A nanobody against a nuclear transport factor 2 family protein

The target is a protein of the nuclear transport factor 2 family. Its site combines a largely hydrophobic surface of helices and strands with neighbouring loops that offer backbone groups and acidic side chains.

Target sequence: MTAQATDRDAILRVAQDYVEGMLFADESRLRSAFHPQCRIIGHFRGELEWLSLDDFVGALLDAGPALAEGGTPVWDVQALDITGDAASLKVVDDYAEMRFTDYLSLLKIGGRWSIINKLYYLHD

Starting nanobody (VHH) sequence: QLQLVESGGGLVQPGGSLRLSCEASGSTSGIFKMAWYRQAPGKQRELVAWINGRGGTYYADSVKGRFTISRDNAKNTVYLQMNSLRPEDTAIYYCAAYERRSFGADIHWGKGTPVTVSS

A model of the two together, with the target as the first chain:
């Protein structure tokens, strides 16, 4: 097993924790996926957002679980590029009847990968 | 300006049924999900069920198979059919409407309708 194959698996698990953390309103999975100092940035219906992790997590917990009975998480990795301890991950994911393209920046700190920035585009 | 008006609560014997209604009026265009919550004395408010604009539903484990959420889009009304009621279902039941904002929602609450299941 190569070091990059191990890093790829770890990054994909972080992405899974992020997406499923949102869908299930699971605070511990969300906070395990994101660095505490991360920002969540994009335009929501034409308005610029620049959220802290606490604001992002708080909003998701307030909305509660988003998957209907019988539904499954819908997300797909579009690209993953790893250079040393830095990575760029592009994901398309569904949340609460909305579709997003996420550009996730990740950094390996103390042997652990975390999302340090989420730049998103909300599809209509 | 959004108003939520619950009705249908009351006193019922164990094993009985009640149907709660929640009519939404005012600025409803941004509402994407309607829910029922309940709060028993001394407990935290808990989610019971929700229904979204596509008819998808969610139920807490404690009510699956006994409660059914439904809606009438023409009347902006959501219903909770509660069957096989138990004393532990005793609570104030609150209607909630979720207005889409960012990744979460602004949640609008009704005043609540009390349900007592008395053995």
């Amino acid at each position: 097993m190569t070091a990059q194959a191990t890093d790829r698996d770890a990054i994909l698990r972080v992405a899974q924790d992020y997406v499923e953390g949102m869908l299930f309103a699971d605070e511990s999975r969300l906070r395990s996926a994101f660095h505490p100092q991360c920002r969540i940035i994009g335009h929501f219906r034409g308005e610029l957002e620049w959220l802290s992790l606490d604001d992002f997590v708080g909003a998701l917990l307030d909305a509660g679980p988003a998957l209907a009975e019988g539904g499954t998480p819908v997300w797909d990795v579009q690209a993953l590029d790893i250079t040393g301890d830095a990575a760029s991950l592009k994901v398309v994911d569904d949340y609460a009847e909305m579709r997003f393209t996420d550009y996730l920046s990740l950094l390996k700190i103390g042997g652990r990968w975390s999302i340090i920035n989420k730049l998103y585009y909300l599809h209509d | 300006q959004l108003q939520l008006v619950e009705s249908g609560g009351g006193l019922v014997q164990p094993g009985g049924s009640l149907r709660l209604s929640c009519e939404a009026s005012g600025s409803t265009s941004g509402i994407f999900k309607m829910a029922w919550y309940r709060q028993a004395p001394g407990k935290q408010r808990e989610l019971v069920a929700w229904i979204n604009g596509r008819g998808g539903t969610y139920y807490a484990d404690s009510v699956k198979g006994r409660f059914t959420i439904s809606r009438d889009n023409a009347k902006n009304t959501v219903y909770l059919q509660m069957n096989s009621l138990r004393p532990e279902d005793t609570a104030i039941y609150y209607c909630a409407a979720y207005e889409r904002r960012s990744f979460g929602a602004d949640i609008h609450w009704g005043k609540g309708t009390p349900v007592t299941v008395s053995s």

Numbering is sequential along each chain and follows no antibody scheme. At the start, the binder's CDR3 sets Phe103 among target Ile40, Phe56, Phe100, Lys118 and Tyr120, and Arg100 against target Phe44 and Met98. In CDR2, Trp50 lies along the target loop from Pro65 to Ala68, while Lys33 of CDR1 hydrogen-bonds to the backbone of target Ala63.

All structures here are predicted, and the binding outcomes are computed from them, not measured. Each design is compared with the parent sequence, the best one up to that point.

1. From what the model says, Arg54Leu with Phe103Gly likely diminishes binding. Binder Arg54 only grazes target Glu97, whereas Phe103 has extensive hydrophobic contacts. The missing ring is the more plausible cause, but the mutations come together and the variant cannot be placed reliably.

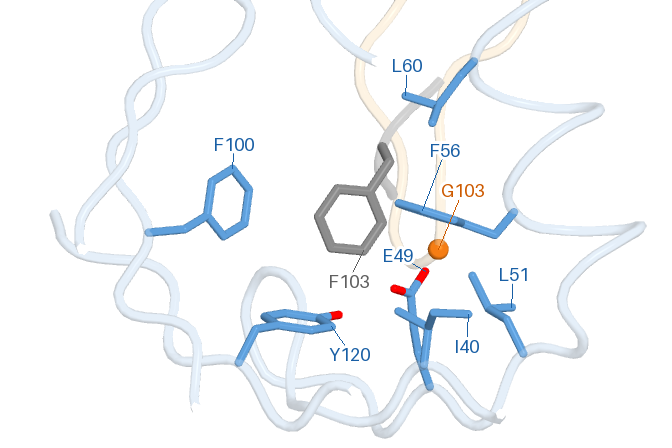
Phe103Gly overlaid on the parent pose, with the old side chain gray, the new residue orange, and target residues including Phe56, Phe100 and Tyr120 blue. Dashes in these pictures mark polar contacts in a single prediction; the text counts only contacts that most of the models share.

2. The binder bearing Phe103Gly alone is predicted to underperform the parent sequence. No dependable pose emerges, but glycine cannot replace the ring's aromatic packing, on which the starting arrangement seems to rely.

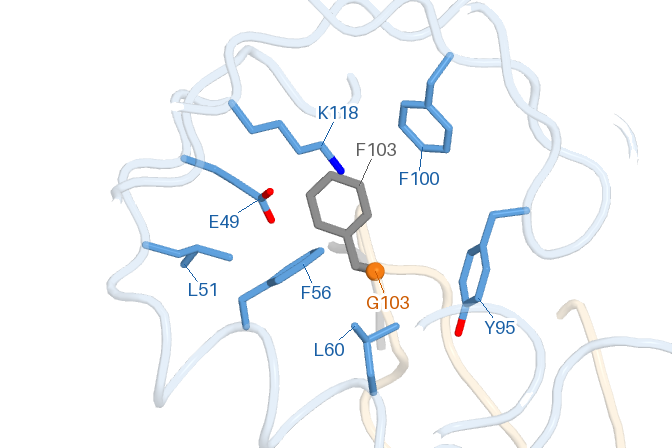
Phe103Gly near target Phe56, Tyr95 and Phe100.

3. With Asn52Asp applied, binding is presumably reduced. Asn52 in CDR2 rests against target Glu97 and hydrogen-bonds to it. Aspartate replaces the amide donor with a negative charge, so repulsion is a reasonable inference, although the new geometry is uncertain.

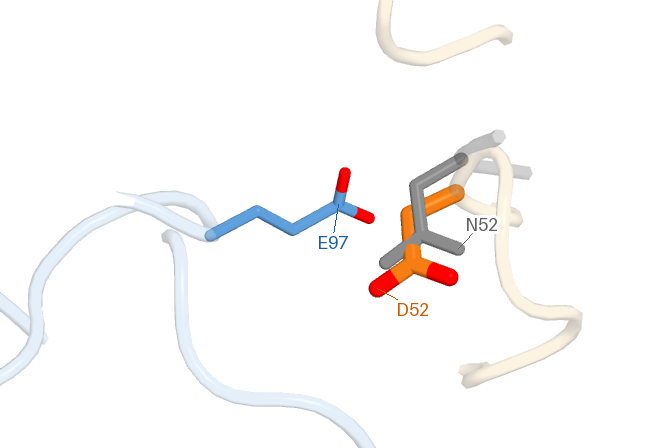
Asn52Asp beside target Glu97.

4. Computed scoring of Ala105Ile with Ile107Leu places the pair below the parent sequence. The original CDR3 residues only brush target Ala63 and Asp62, respectively. With no trustworthy model of the variant, these light contacts do not explain the loss.

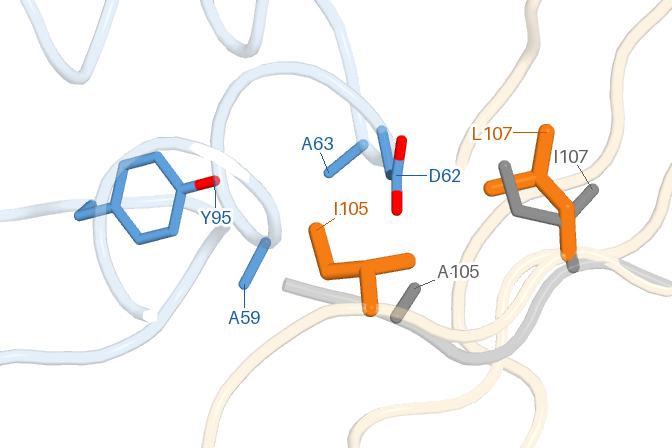
Ala105Ile and Ile107Leu overlaid on the parent pose, near target Asp62 and Ala63.

5. According to the model, Arg100Ala likely enhances binding greatly. Arginine lies against target Phe44 and Met98 and hydrogen-bonds to the Ala96 backbone; alanine keeps only the Met98 contact. The pose shifts: binder Phe32 meets target Ala66 and Ala96, and binder Lys33 replaces Trp50 in bonding to the target's Pro65 backbone. Trp50 also leaves target Ala66, and binder Asn52 loses its bond to Glu97. The smaller side chain may let the whole nanobody settle more favorably. Arg100Ala is carried forward.

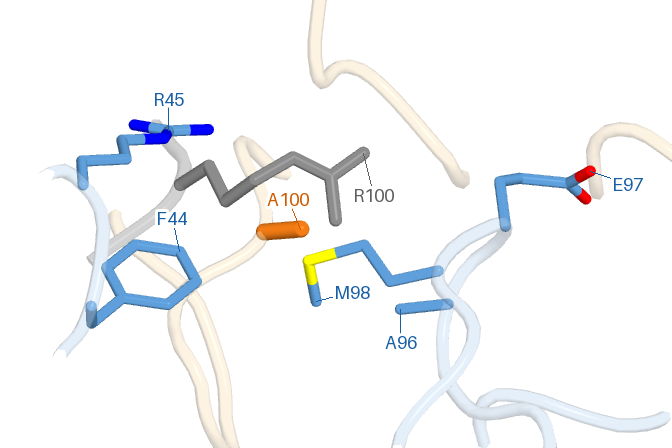
Arg100Ala near target Phe44, Ala96 and Met98.

6. The binder bearing Gly56Glu is expected to perform about like the parent sequence. Where this CDR2 glycine hardly reaches target Ala68, glutamate leans on it and hydrogen-bonds to its backbone, and binder Arg54 gains contact with target Leu67. The cost of desolvating a carboxylate may offset these gains. The parent sequence stands.

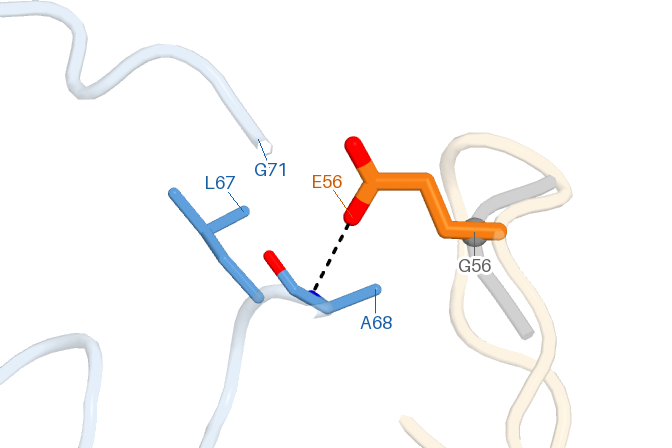
Gly56Glu beside target Leu67, Ala68 and Gly71.

7. With Gly56Asp in place, binding is presumably weakened. Aspartate also presses against target Ala68, but lacks glutamate's backbone hydrogen bond. Being shorter, it may bring a charge to the loop without reaching a partner.

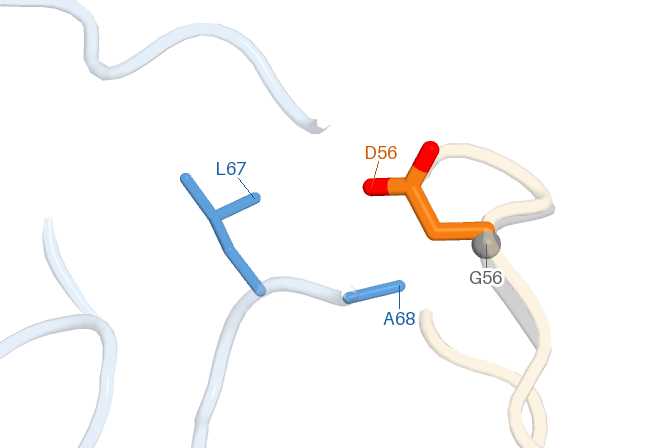
Gly56Asp beside target Leu67 and Ala68.

8. Scoring of Arg54Tyr puts its predicted binding far below that of the parent sequence. This CDR2 arginine skims target Leu67, Thr72, Val74 and Glu97, and the tyrosine variant has no reliable pose. A rigid ring may be hard to accommodate in this particular parent.

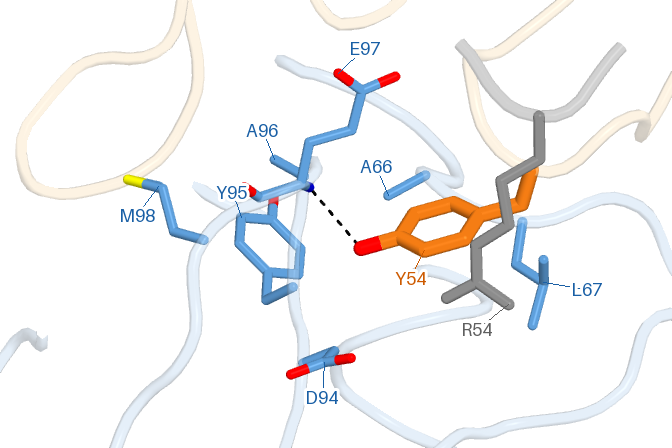
Arg54Tyr near target Leu67 and Glu97.

9. The model suggests that Phe103Gly, now alongside Ala100, likely enhances binding. In this parent the ring has left its original seat and lies against target Leu51, Phe56, Ala59 and Leu60. Glycine makes only glancing contacts, but binder Arg101 gains a salt bridge to target Glu49, and Trp50 meets target Pro65. The contrast with design 2 suggests that the shifted pose has turned a useful ring into an obstacle. Phe103Gly joins the parent sequence.

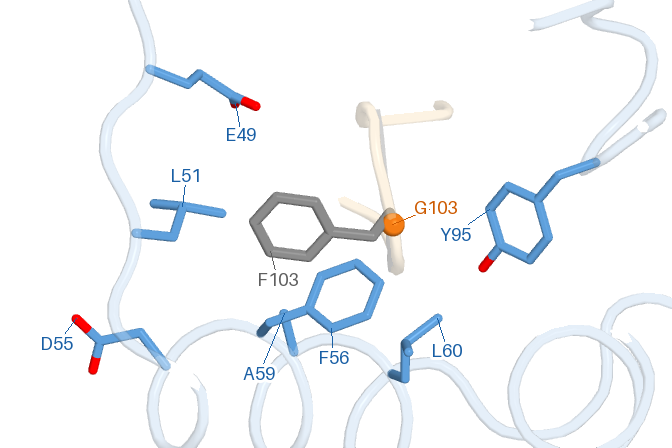
Phe103Gly near target Leu51, Phe56, Ala59 and Leu60.

10. The binder bearing Ser102Asn is predicted to underperform the parent sequence. Both residues fit against target Phe44, Phe100 and Tyr120, but asparagine trades serine's hydrogen bond with target Glu49 for one with Lys118. A compact hydroxyl directed at the carboxylate appears to suit this CDR3 position better.

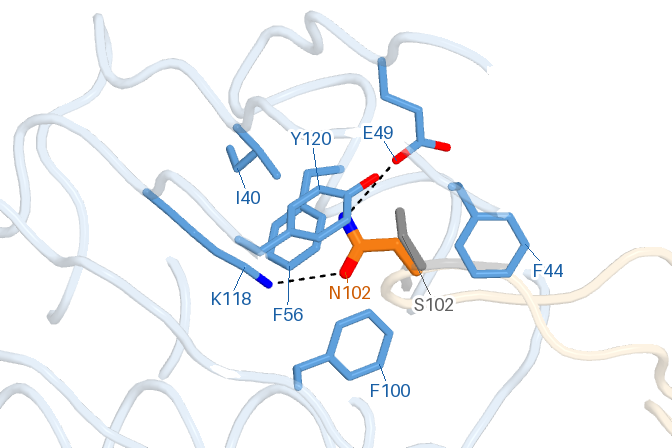
Ser102Asn among target Phe44, Glu49, Lys118 and Tyr120.

11. With Ser102Pro applied, binding is presumably much reduced. The model finds no convincing placement. Proline lacks the hydroxyl that bonds to target Glu49 and also restricts the backbone, and either change could unsettle CDR3.

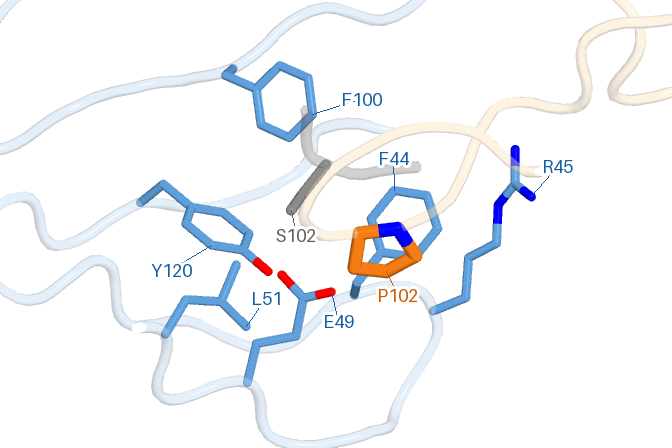
Ser102Pro overlaid on the parent pose, near target Phe44, Glu49 and Tyr120.

12. Computed scoring of Gly56Glu with Tyr58Ala places the pair above the parent sequence. Glu56 again rests on target Ala68 and bonds to its backbone, while binder position 58 has no consistent contact before or after. Binder Trp50 moves from target Pro65 to Leu67, Arg54 also meets Leu67, and Phe32 reaches target Glu97. Gly56Glu alone is neutral in an earlier parent and Tyr58Ala is untested alone, so neither can take the credit. Both are carried forward.

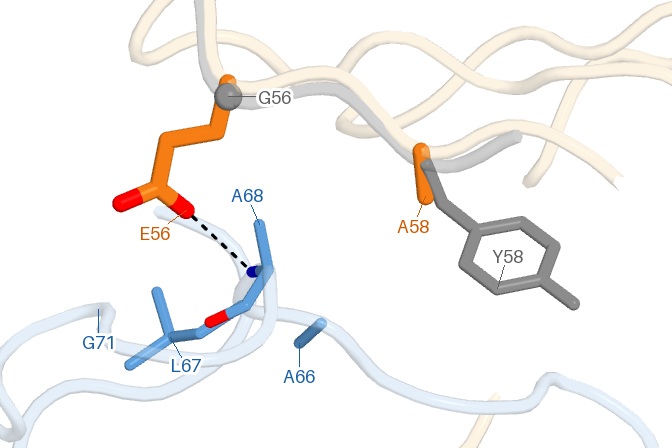
Gly56Glu and Tyr58Ala with target Ala66, Leu67 and Ala68.

13. From what the model says, Gly104Gln likely diminishes binding sharply. The backbone of binder Gly104 hydrogen-bonds to target Tyr95. Glutamine may crowd that approach or disfavor a turn open to glycine, though its own position is unresolved.

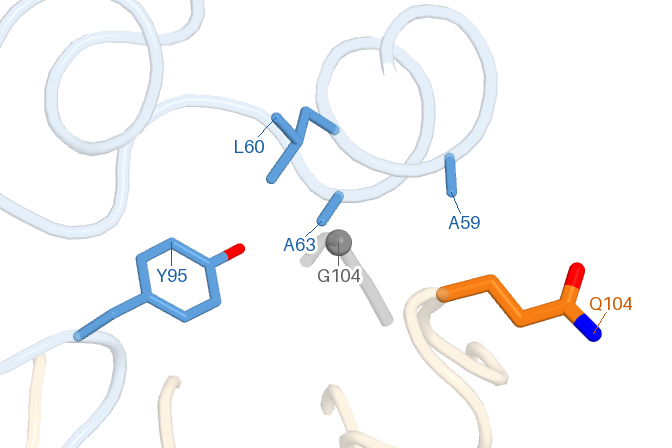
Gly104Gln near target Leu60, Ala63 and Tyr95.

14. The binder bearing Glu56Ile is predicted to fall far short of the parent sequence. Isoleucine cannot reproduce glutamate's side-chain hydrogen bonding at target Ala68, and no firm pose results. Since glycine is tolerated earlier, branched bulk probably matters beyond the lost bond.

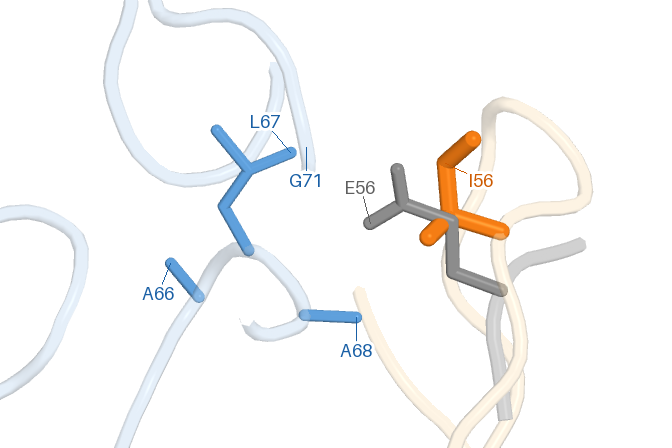
Glu56Ile beside target Leu67 and Ala68.

15. With Arg101Asn applied, binding is presumably greatly reduced. In this parent, Arg101 only grazes target Phe44, Tyr95 and Met98, and asparagine just brushes Phe44. Elsewhere, binder Gly104 loses its bond to Tyr95, Ser102 leaves target Tyr120, and Phe32 leaves target Ala66. Binder Ser102 and Ala105 gain packing with target Glu49 and Ala63, respectively, but the rearrangement appears costly overall.

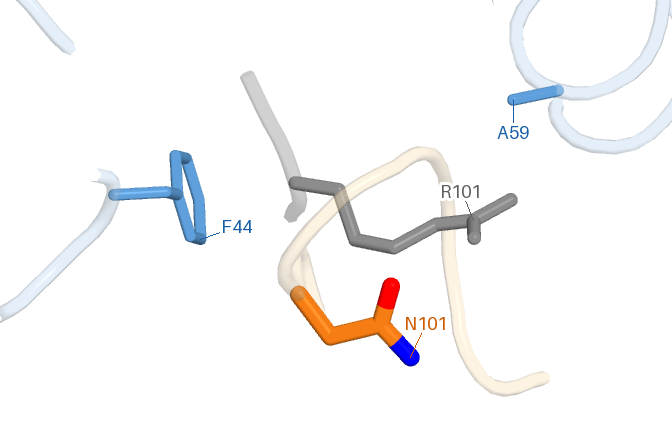
Arg101Asn with target Phe44 and Ala59.

16. Scoring of Arg101Ser with Gly103Phe puts predicted binding below that of the parent sequence. Ser101 scarcely reaches target Phe44, while the restored ring nestles among target Met22, Phe56, Leu60, Tyr95, Phe100 and Tyr120. Among other shifts, binder Ser102 loses its packing with Phe44 and Tyr120. Added hydrophobic contact thus guarantees no gain, although the two mutations' effects cannot be separated.

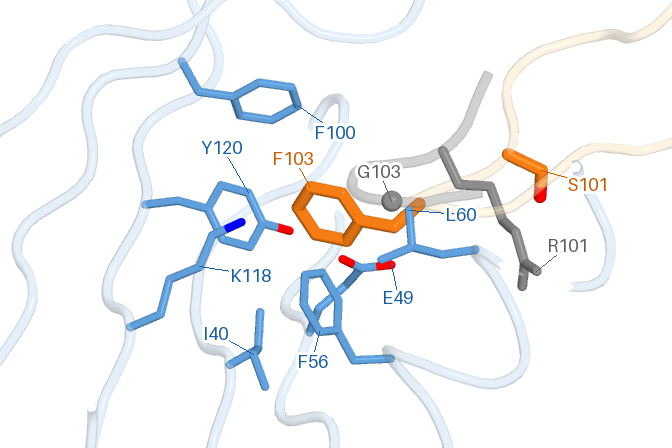
Gly103Phe and Arg101Ser with target Phe56, Leu60, Phe100 and Tyr120.

17. The model indicates that Trp50Thr likely diminishes binding severely. The binder's broad indole covers target Leu67 and Ala68. Threonine is probably too small to do so, and the variant cannot be positioned with confidence.

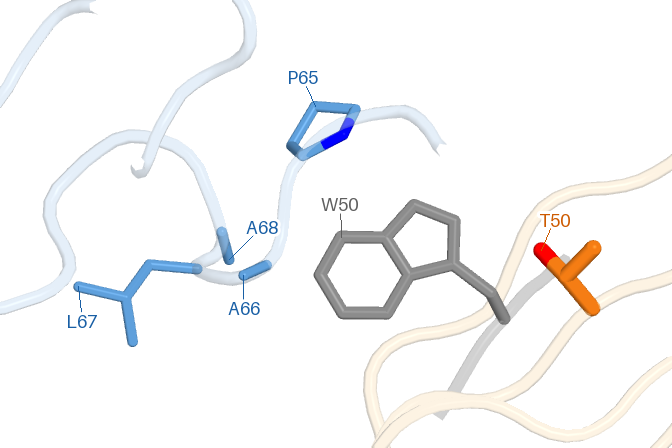
Trp50Thr beside the target loop from Pro65 to Ala68.

18. The binder bearing Arg54Tyr is predicted to outperform the current parent sequence. Arginine contacts target Leu67 and hydrogen-bonds to the Thr72 backbone; tyrosine gives up that bond and lies against both Leu67 and Glu97. Since design 8, the parent has acquired Phe103Gly, Gly56Glu and Tyr58Ala, which together may position CDR2 to accept the ring. Arg54Tyr is kept.

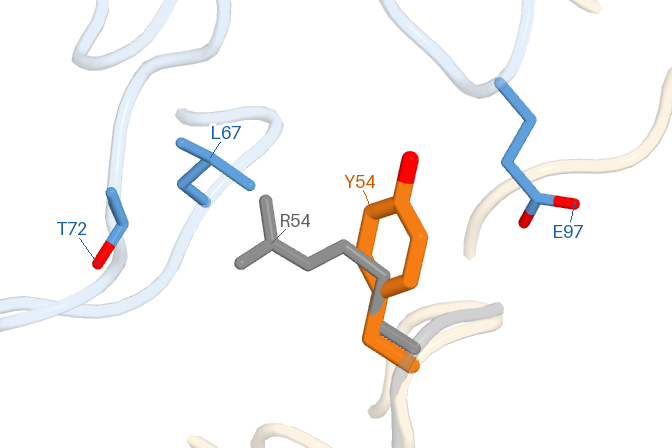
Arg54Tyr near target Leu67, Thr72 and Glu97.

The best design overall is design 18, carrying Arg54Tyr, Gly56Glu, Tyr58Ala, Arg100Ala and Phe103Gly. Its interface is confidently modelled, and its predicted binding is far better than that of the start.

Final sequence: QLQLVESGGGLVQPGGSLRLSCEASGSTSGIFKMAWYRQAPGKQRELVAWINGYGETAYADSVKGRFTISRDNAKNTVYLQMNSLRPEDTAIYYCAAYEARSGGADIHWGKGTPVTVSS

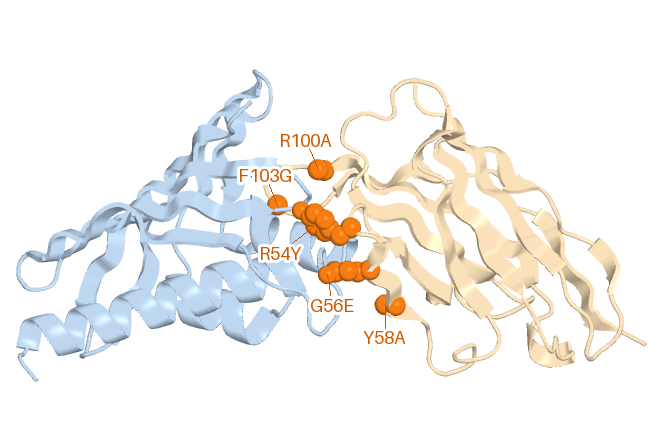
The final complex, with the target pale blue, the binder pale orange, and side chains that differ from the start as orange spheres.

Against this target, the predictions favor small residues at key CDR3 positions. Binder Ala100 meets target Met98, Ser102 fits against the aromatic surface while bonding to target Glu49, and glycines occupy 103 and 104, the latter bonding through its backbone to target Tyr95. Position 101 favors a long, cationic arginine, which in the final model contacts target Phe44 and pairs with Glu49.

Along the target stretch from Ala63 to Ala68, they favor aromatic cover from binder Phe32, Trp50, Tyr54 and Tyr98, with hydrogen bonds to the target backbone from Lys33, Asn52 and Glu56. Positions 32, 33 and 98 are supported by modelled contacts alone.

The predictions disfavor threonine at binder position 50, aspartate at 52 or 56, isoleucine at 56, arginine at 100, asparagine at 101 or 102, proline at 102 and glutamine at 104. The preferences for Gly103 and Tyr54 depend on context: the glycine is favored only once Ala100 is present, and the tyrosine only with the other retained mutations in place.